The target was a bacterial mRNA interferase, with this sequence: MKRGEVWWINFDPSVGGEIKKKRPAVIISNDAANKYLNRVQVVPLTCKTERVYPSEALVTFRGKQSKAMADQLTTVSKLRLINRGGRLTDAEMRQVERAAKVQLDLI

The starting minibinder had this sequence: GMTQAELTKYYDEIIDDYFIRKPSKISDDEFADLVRKMRIIAAGATPDLKRAVRENLEEQADWSPDNRDNIEKLIALL

All structures and effects described here were computed, and none was confirmed by experiment.

The first mutant changed binder aspartate 12 to tryptophan and proline 23 to tryptophan. Asp12, in helix 1, lay against target Lys20 and shared a backbone hydrogen bond with target Lys22, while Pro23, in a loop, grazed target Arg62. Predicted affinity decreased sharply, so the starting design remained the parent sequence. The mutant could not be placed reliably on the target. A bulky ring may have fitted poorly where a small acid had met two lysines, though losing the proline could also have altered the loop.

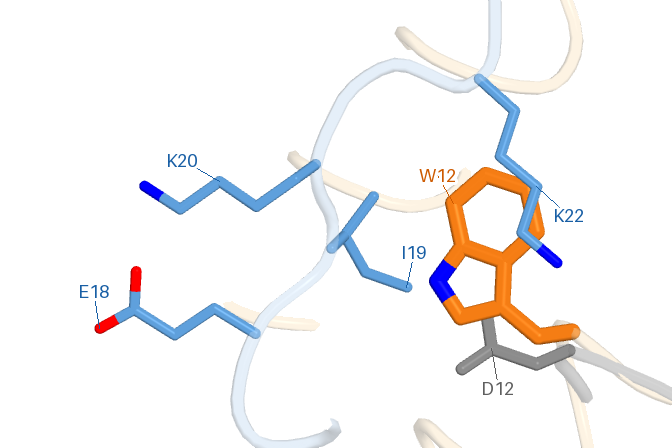
Binder aspartate 12 (gray) to tryptophan (orange), with target Glu18, Ile19, Lys20 and Lys22 in blue. Dashes in these pictures mark polar contacts in a single prediction; the text counts only contacts that most of the models share.

Next came binder phenylalanine 19 to glutamine and tryptophan 63 to tyrosine. Phe19 made a backbone hydrogen bond with target Arg62, and Trp63, in helix 3, nestled among target Trp8, Pro24, Leu45, Thr46, Cys47 and Phe61. The pair was predicted to destabilize the complex severely. No dependable binding arrangement emerged, perhaps because tyrosine, although aromatic, was too small and polar for that largely hydrophobic pocket.

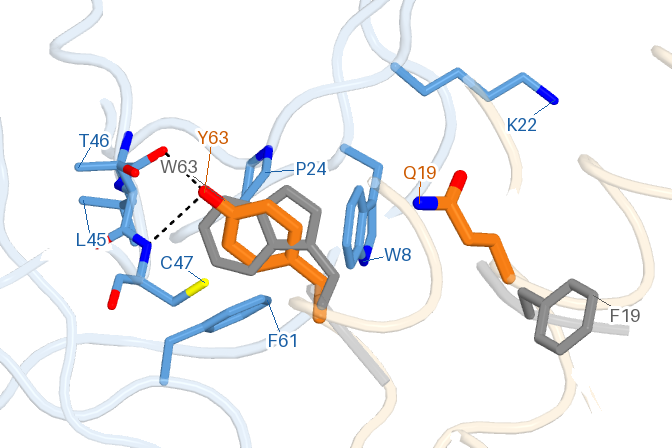
Binder tryptophan 63 to tyrosine and phenylalanine 19 to glutamine, with target residues including Trp8, Pro24 and Phe61.

The third mutant combined binder tyrosine 11 to tryptophan, arginine 21 to glutamate and tryptophan 63 to leucine. Tyr11 touched target Ile19, Arg21 touched target Asn83, and Trp63 occupied the pocket. This design was predicted to bind far more weakly, and its position on the target was uncertain. Leucine is hydrophobic but lacks a broad, flat ring, so shape may have mattered, although the other mutations could have contributed.

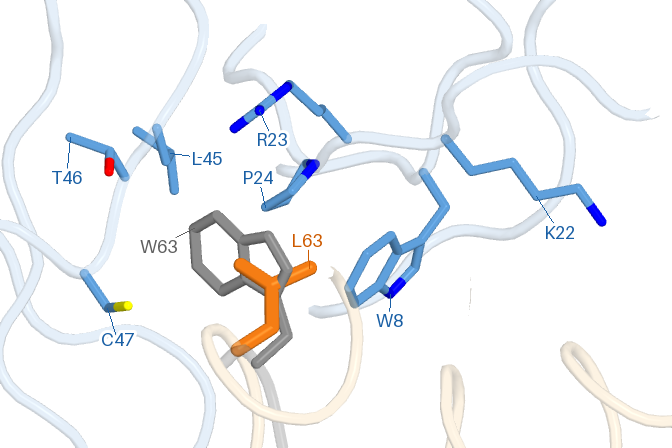
Binder tryptophan 63 to leucine, with target residues including Trp8, Pro24, Leu45 and Cys47.

Three mutations in binder helix 1 followed: tyrosine 11 to phenylalanine, aspartate 16 to serine and phenylalanine 19 to isoleucine. The original residues met target Ile19, Lys22 and Arg62, respectively, Asp16 through a salt bridge. Predicted affinity decreased. Phe11 still reached target Ile19, but Ser16 only brushed target Lys22, and Ile19 of the binder had no lasting contact. Binder Asp12 and Ile20 also lost backbone hydrogen bonds. These losses, with that of the charge pair, probably outweighed the contacts gained elsewhere.

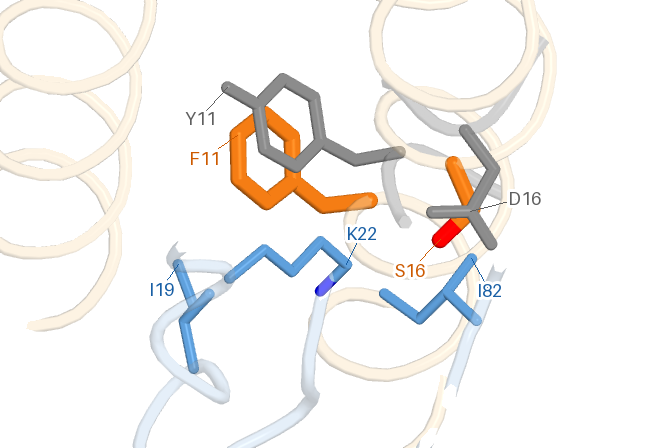
Binder aspartate 16 to serine and tyrosine 11 to phenylalanine, with target Ile19, Lys22 and Ile82.

Another mutant carried binder arginine 21 to lysine, alanine 52 to glutamine and asparagine 56 to aspartate. Arg21 rested on target Asn83, and the other two on target Ile19. Predicted affinity was essentially unchanged, and the parent sequence was retained. All three contacts survived, Gln52 added a hydrogen bond to the backbone of target Ile19, and binder Trp63 reached target Ser66. These gains were apparently small or offset by another change.

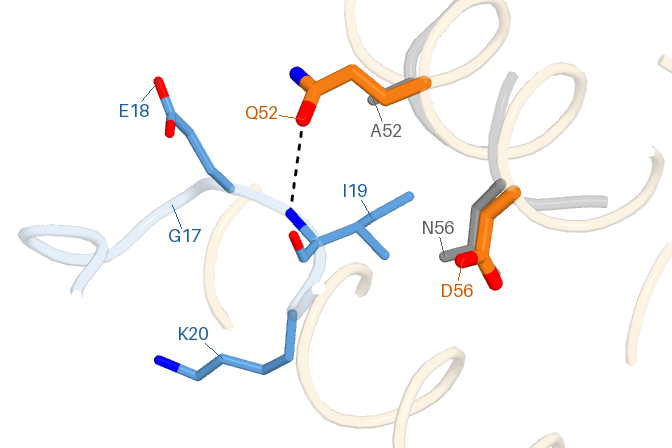
Binder alanine 52 to glutamine and asparagine 56 to aspartate, with target Gly17 through Lys20.

The sixth mutant paired binder aspartate 12 to valine with alanine 52 to isoleucine. Asp12 had engaged target Lys20 and Lys22, and Ala52 target Ile19. The mutations were predicted to destabilize the complex greatly, leaving no trustworthy structure to inspect. Both introduced branched, nonpolar side chains, which may have crowded the target's loop while depriving its lysines of an acidic partner.

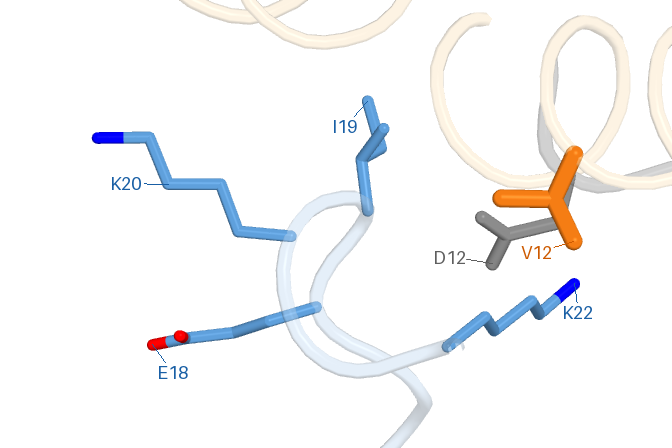
Binder aspartate 12 to valine, with target Glu18, Ile19, Lys20 and Lys22.

Binder alanine 52 to glutamine was then tried with glutamine 60 to methionine. Ala52 touched target Ile19, whereas Gln60 had no consistent partner. This mutant was predicted to bind more tightly and became the parent sequence. Gln52 stayed against target Ile19, and Met60 settled onto target Trp8. Methionine's flexible, nonpolar chain suits an aromatic surface and plausibly extended the hydrophobic patch around binder Trp63, though it was never tested alone.

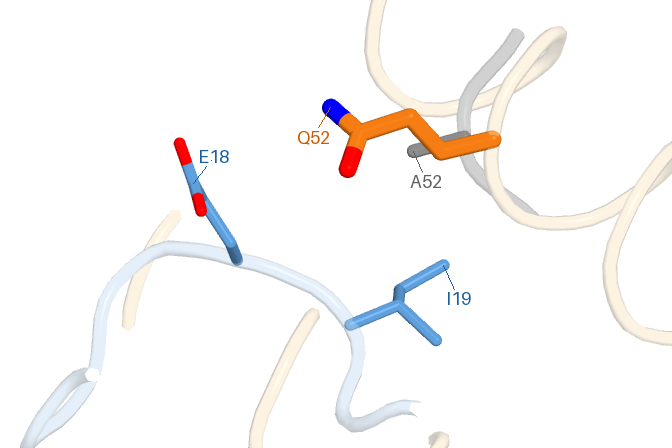
Binder alanine 52 to glutamine, with target Glu18 and Ile19.

The next mutant changed binder tyrosine 11 to threonine, aspartate 12 to alanine and aspartate 16 to asparagine. On the target, Tyr11 contacted Ile19, Asp12 contacted Lys20 and Lys22, and Asp16 paired with the charge of Lys22. Predicted affinity decreased relative to the new parent sequence. Thr11 kept its contact, but Ala12 scarcely reached target Lys22, and Asn16 offered that lysine a hydrogen bond in place of a salt bridge. Removing both negative charges beside it was the likely cost.

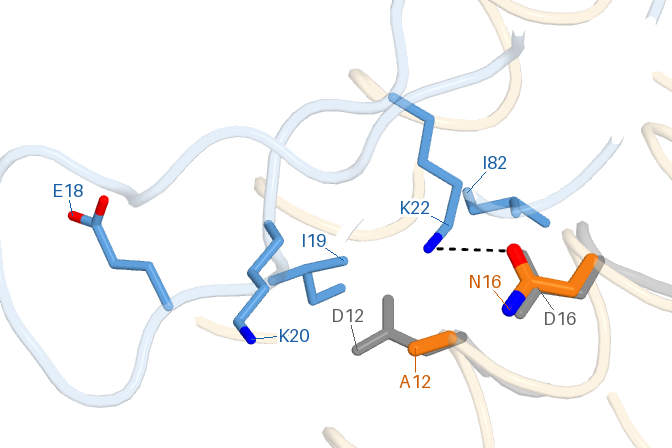
Binder aspartate 12 to alanine and aspartate 16 to asparagine, with target residues including Lys20, Lys22 and Ile82.

In the binder loop after helix 1, arginine 21 to valine was combined with lysine 22 to valine. The arginine leaned on target Asn83, and the lysine skimmed target Arg62. The result was predicted to bind more weakly. Val21 hardly reached its partner, Val22 had none, and binder Asp62 lost a backbone hydrogen bond with target Lys64. The valines may have been too short to span the gap or too restrictive for the loop.

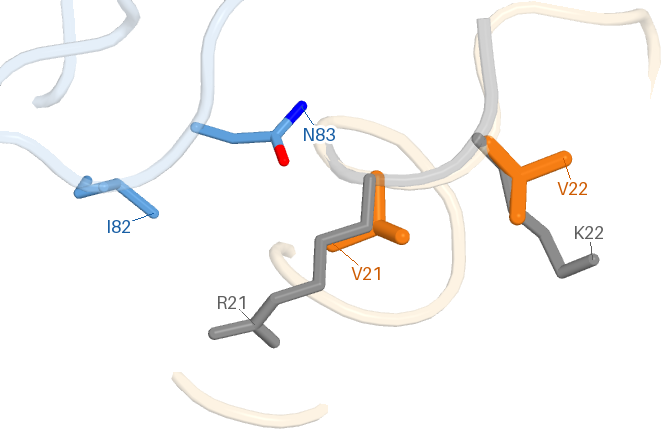
Binder arginine 21 to valine and lysine 22 to valine, with target Ile82 and Asn83.

The tenth mutant introduced binder isoleucine 20 to phenylalanine and tryptophan 63 to glutamate. Ile20 sat against target Trp8, Lys22 and Ile82, with a backbone hydrogen bond to target Arg62, while Trp63 filled its pocket. A large decrease in predicted affinity followed, and no reliable complex was obtained. Burying a charge among nonpolar residues is costly, making glutamate a likely cause, but the larger ring at position 20 might also have clashed.

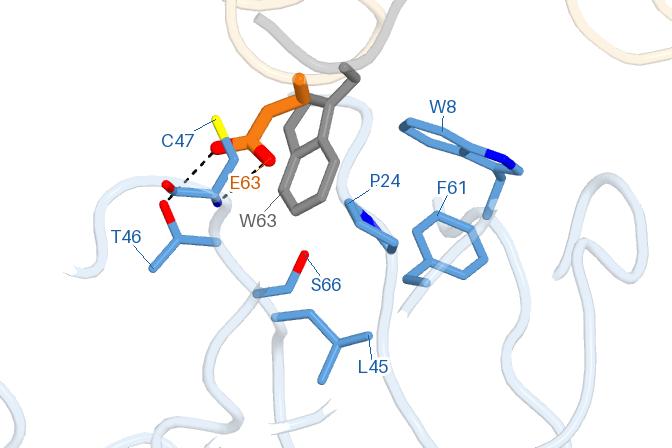
Binder tryptophan 63 to glutamate, with target residues including Trp8, Leu45, Phe61 and Ser66.

Binder helix 3 then received aspartate 48 to glutamate and leucine 49 to asparagine. Asp48 made no persistent contact, and Leu49 lay on target Ile19. These mutations were predicted to stabilize the complex, and both entered the parent sequence. Glu48 just reached target Gly16 and Gly17, and Asn49 remained on target Ile19. Binder Ile15, Asp16 and Gln52 gained contacts with target Lys22, Ile82 and Gly17, respectively, while binder Asp12 and Asn56 gave some up. A longer acid and a polar amide may have suited the exposed backbone of the target loop, letting the interface resettle.

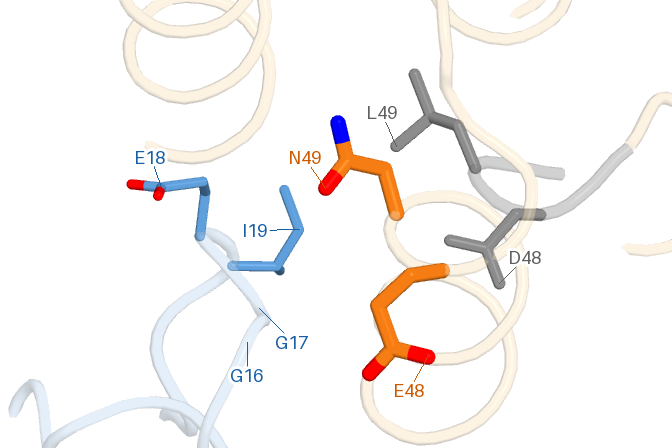
Binder leucine 49 to asparagine and aspartate 48 to glutamate, with target Gly16 through Ile19.

Binder valine 53 to isoleucine and serine 64 to asparagine came next. Val53 touched target Ile19, and Ser64 had no regular partner. The mutant was predicted to bind much more weakly. Ile53 kept the contact and Asn64 hydrogen-bonded to target Arg62, but the contacts just gained by binder Ile15, Asp16 and Gln52 disappeared as those of binder Asp12 returned. Extra bulk at position 53 may have nudged the target loop aside.

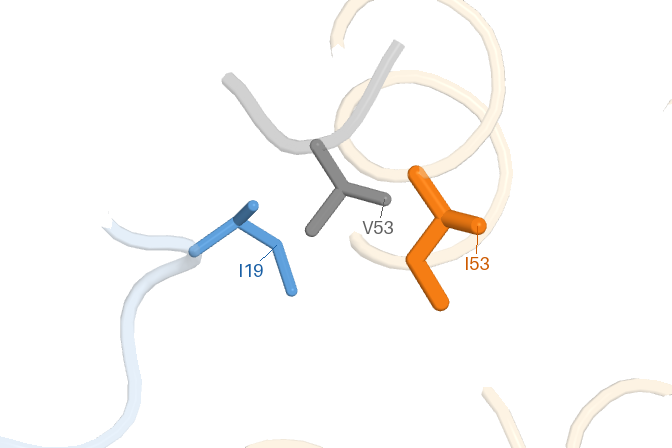
Binder valine 53 to isoleucine, with target Ile19.

The following mutant joined binder arginine 21 to leucine with glutamate 55 to aspartate. Arg21 contacted target Asn83, while Glu55 did not steadily engage the target. Predicted affinity decreased. The contacts did not explain this: Leu21 kept the same partner, Asp55 still had none, and binder Glu59 and Asp62 even gained salt bridges to target Lys21 and Lys48.

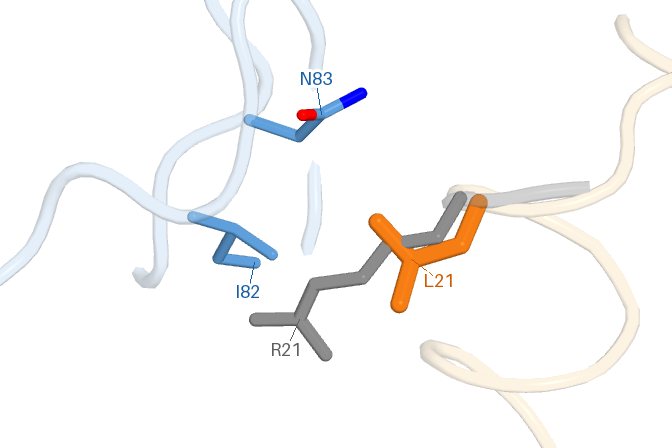
Binder arginine 21 to leucine, with target Ile82 and Asn83.

Threonine 3 to serine, aspartate 66 to glutamate and arginine 68 to alanine altered binder residues with no firm hold on the target. Predicted affinity stayed about level, and the mutations were not kept. Glu66 formed a salt bridge with target Arg62, but that arginine lost its backbone hydrogen bonds with binder Phe19 and Ile20. One interaction seemed to have been traded for others of similar worth.

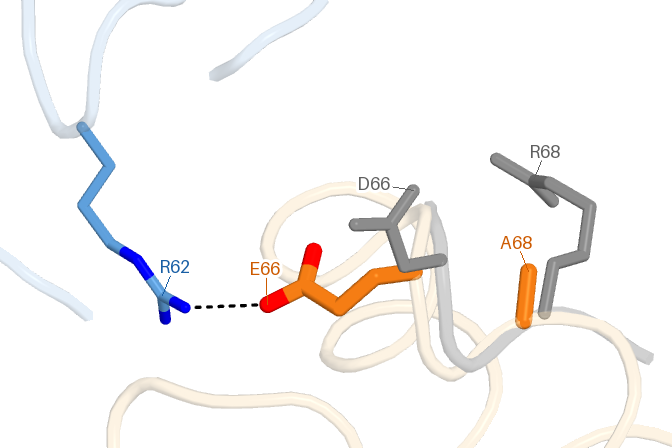
Binder aspartate 66 to glutamate and arginine 68 to alanine, with target Arg62.

The fifteenth mutant carried binder aspartate 16 to tryptophan, arginine 21 to histidine and asparagine 56 to tyrosine. On the target, Asp16 formed a salt bridge with Lys22 and touched Ile82, Arg21 met Asn83, and Asn56 hydrogen-bonded to the backbone of Lys20. Together the changes were predicted to destabilize the complex severely. The binder's placement was too uncertain to read contacts from, but large rings probably disrupted close polar pairings.

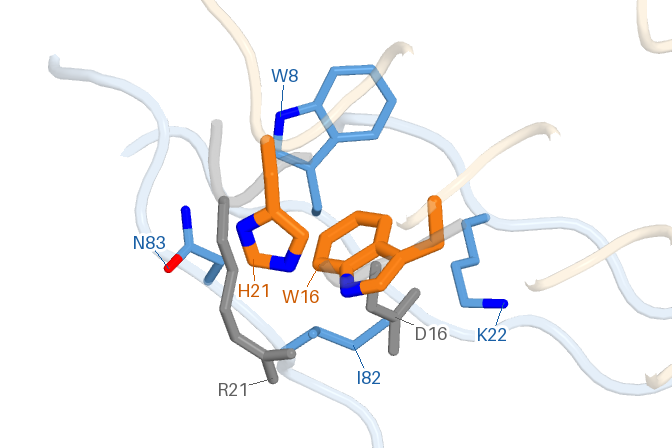
Binder aspartate 16 to tryptophan and arginine 21 to histidine, with target Trp8, Lys22, Ile82 and Asn83.

Binder serine 24 to glycine was then paired with valine 53 to isoleucine. Ser24 lacked a stable contact, and Val53 rested on target Ile19. This mutant was predicted to bind more weakly. Ile53 held its contact and binder Thr8 gained target Gly17, but binder Ile15, Asp16 and Gln52 lost the same contacts as in the earlier Ile53 mutant. The repetition suggested that one added methylene group shifted the interface, although glycine could also have loosened the binder's loop.

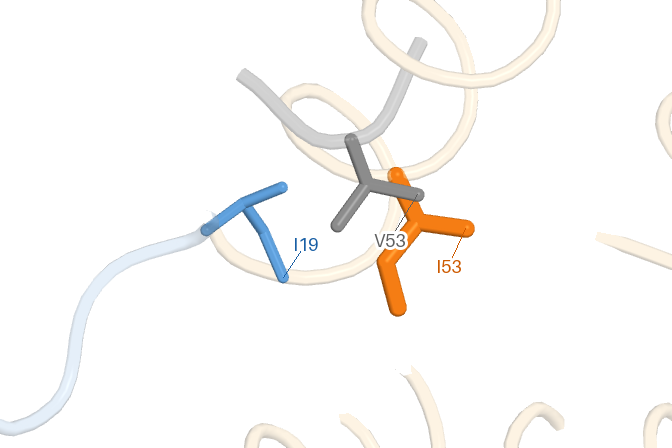
Binder valine 53 to isoleucine, shown beside target Ile19.

Another mutant combined binder aspartate 12 to glutamine, proline 23 to histidine and glutamate 59 to glutamine. Asp12 by now formed a salt bridge with target Lys22, Glu59 formed one with target Arg23, and Pro23 lightly touched target Arg62. Predicted affinity decreased steeply. Gln12 lay against target Lys22, Gln59 hydrogen-bonded to that residue's backbone, and His23 grazed target Asn83. Both salt bridges were gone, as were hydrogen bonds from binder Gln52 to the target loop, suggesting that neutral amides could not stand in for these acids.

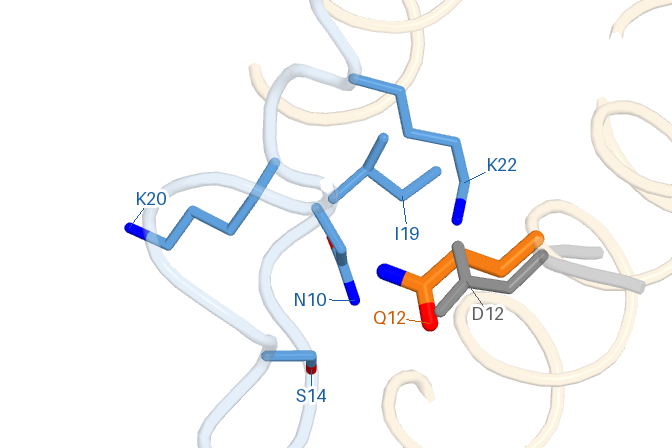
Binder aspartate 12 to glutamine, with target residues including Ile19, Lys20 and Lys22.

Binder tyrosine 11 to histidine, arginine 21 to lysine and aspartate 66 to glutamate were made together. Tyr11 touched target Ile19, Arg21 touched target Asn83, and Asp66 had no settled partner. Predicted affinity increased, and this mutant became the parent sequence. His11 contacted both Ile19 and Lys22 of the target, binder Lys21 kept target Asn83, and Glu66 stayed unengaged. Binder Asn49 gained hydrogen bonds to the backbone of target Glu18 and Ile19, though binder Ile20 and Gln52 shed some contacts. The smaller ring may have let the target loop settle closer. The other two mutations had each appeared in neutral mutants, which pointed toward histidine without isolating it.

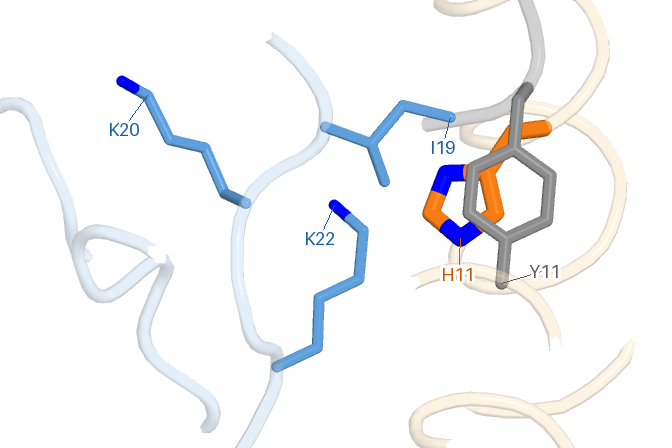
Binder tyrosine 11 to histidine, with target Ile19, Lys20 and Lys22.

That mutant was the best design overall and was predicted to bind far more tightly than the start, with a confidently modelled interface. It carried His11, Lys21, Glu48, Asn49, Gln52, Met60 and Glu66 in this sequence: GMTQAELTKYHDEIIDDYFIKKPSKISDDEFADLVRKMRIIAAGATPENKRQVRENLEEMADWSPENRDNIEKLIALL

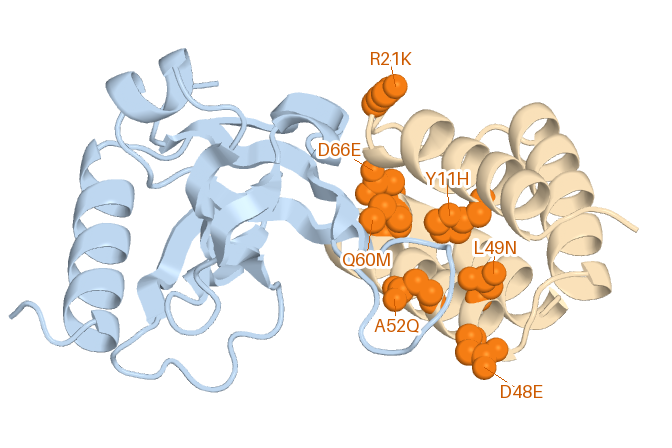
The whole final complex, with the target in pale blue, the binder in pale orange and side chains that differ from the start as orange spheres.

Against this target, the predictions favored a hydrophobic anchor flanked by acids. Binder Trp63 filled the pocket formed around target Trp8, Pro24, Leu45 and Phe61, while the nonpolar binder residues Ile20 and Met60 also covered target Trp8. Binder Asp12 and Asp16 paired with target Lys22, binder Glu59 with target Arg23, and binder Asp62 with target Lys48. Around the target loop bearing Ile19, the favored binder had mostly polar side chains: His11, Glu48 and Gln52 lay along it, and Asn49 and Asn56 hydrogen-bonded to its backbone. A compact valine was preferred at binder position 53, and a long, basic side chain at position 21.

The predictions disfavored mutants that replaced binder Trp63, neutralized the acids at binder positions 12, 16 or 59, enlarged position 53 or made position 21 hydrophobic. Because mutations always came in groups, these preferences remained inferences, firmest where several mutants agreed. A new hydrogen bond or salt bridge did not by itself ensure higher predicted affinity, and the favored mutants added contacts while keeping the anchor and its flanking charges in place.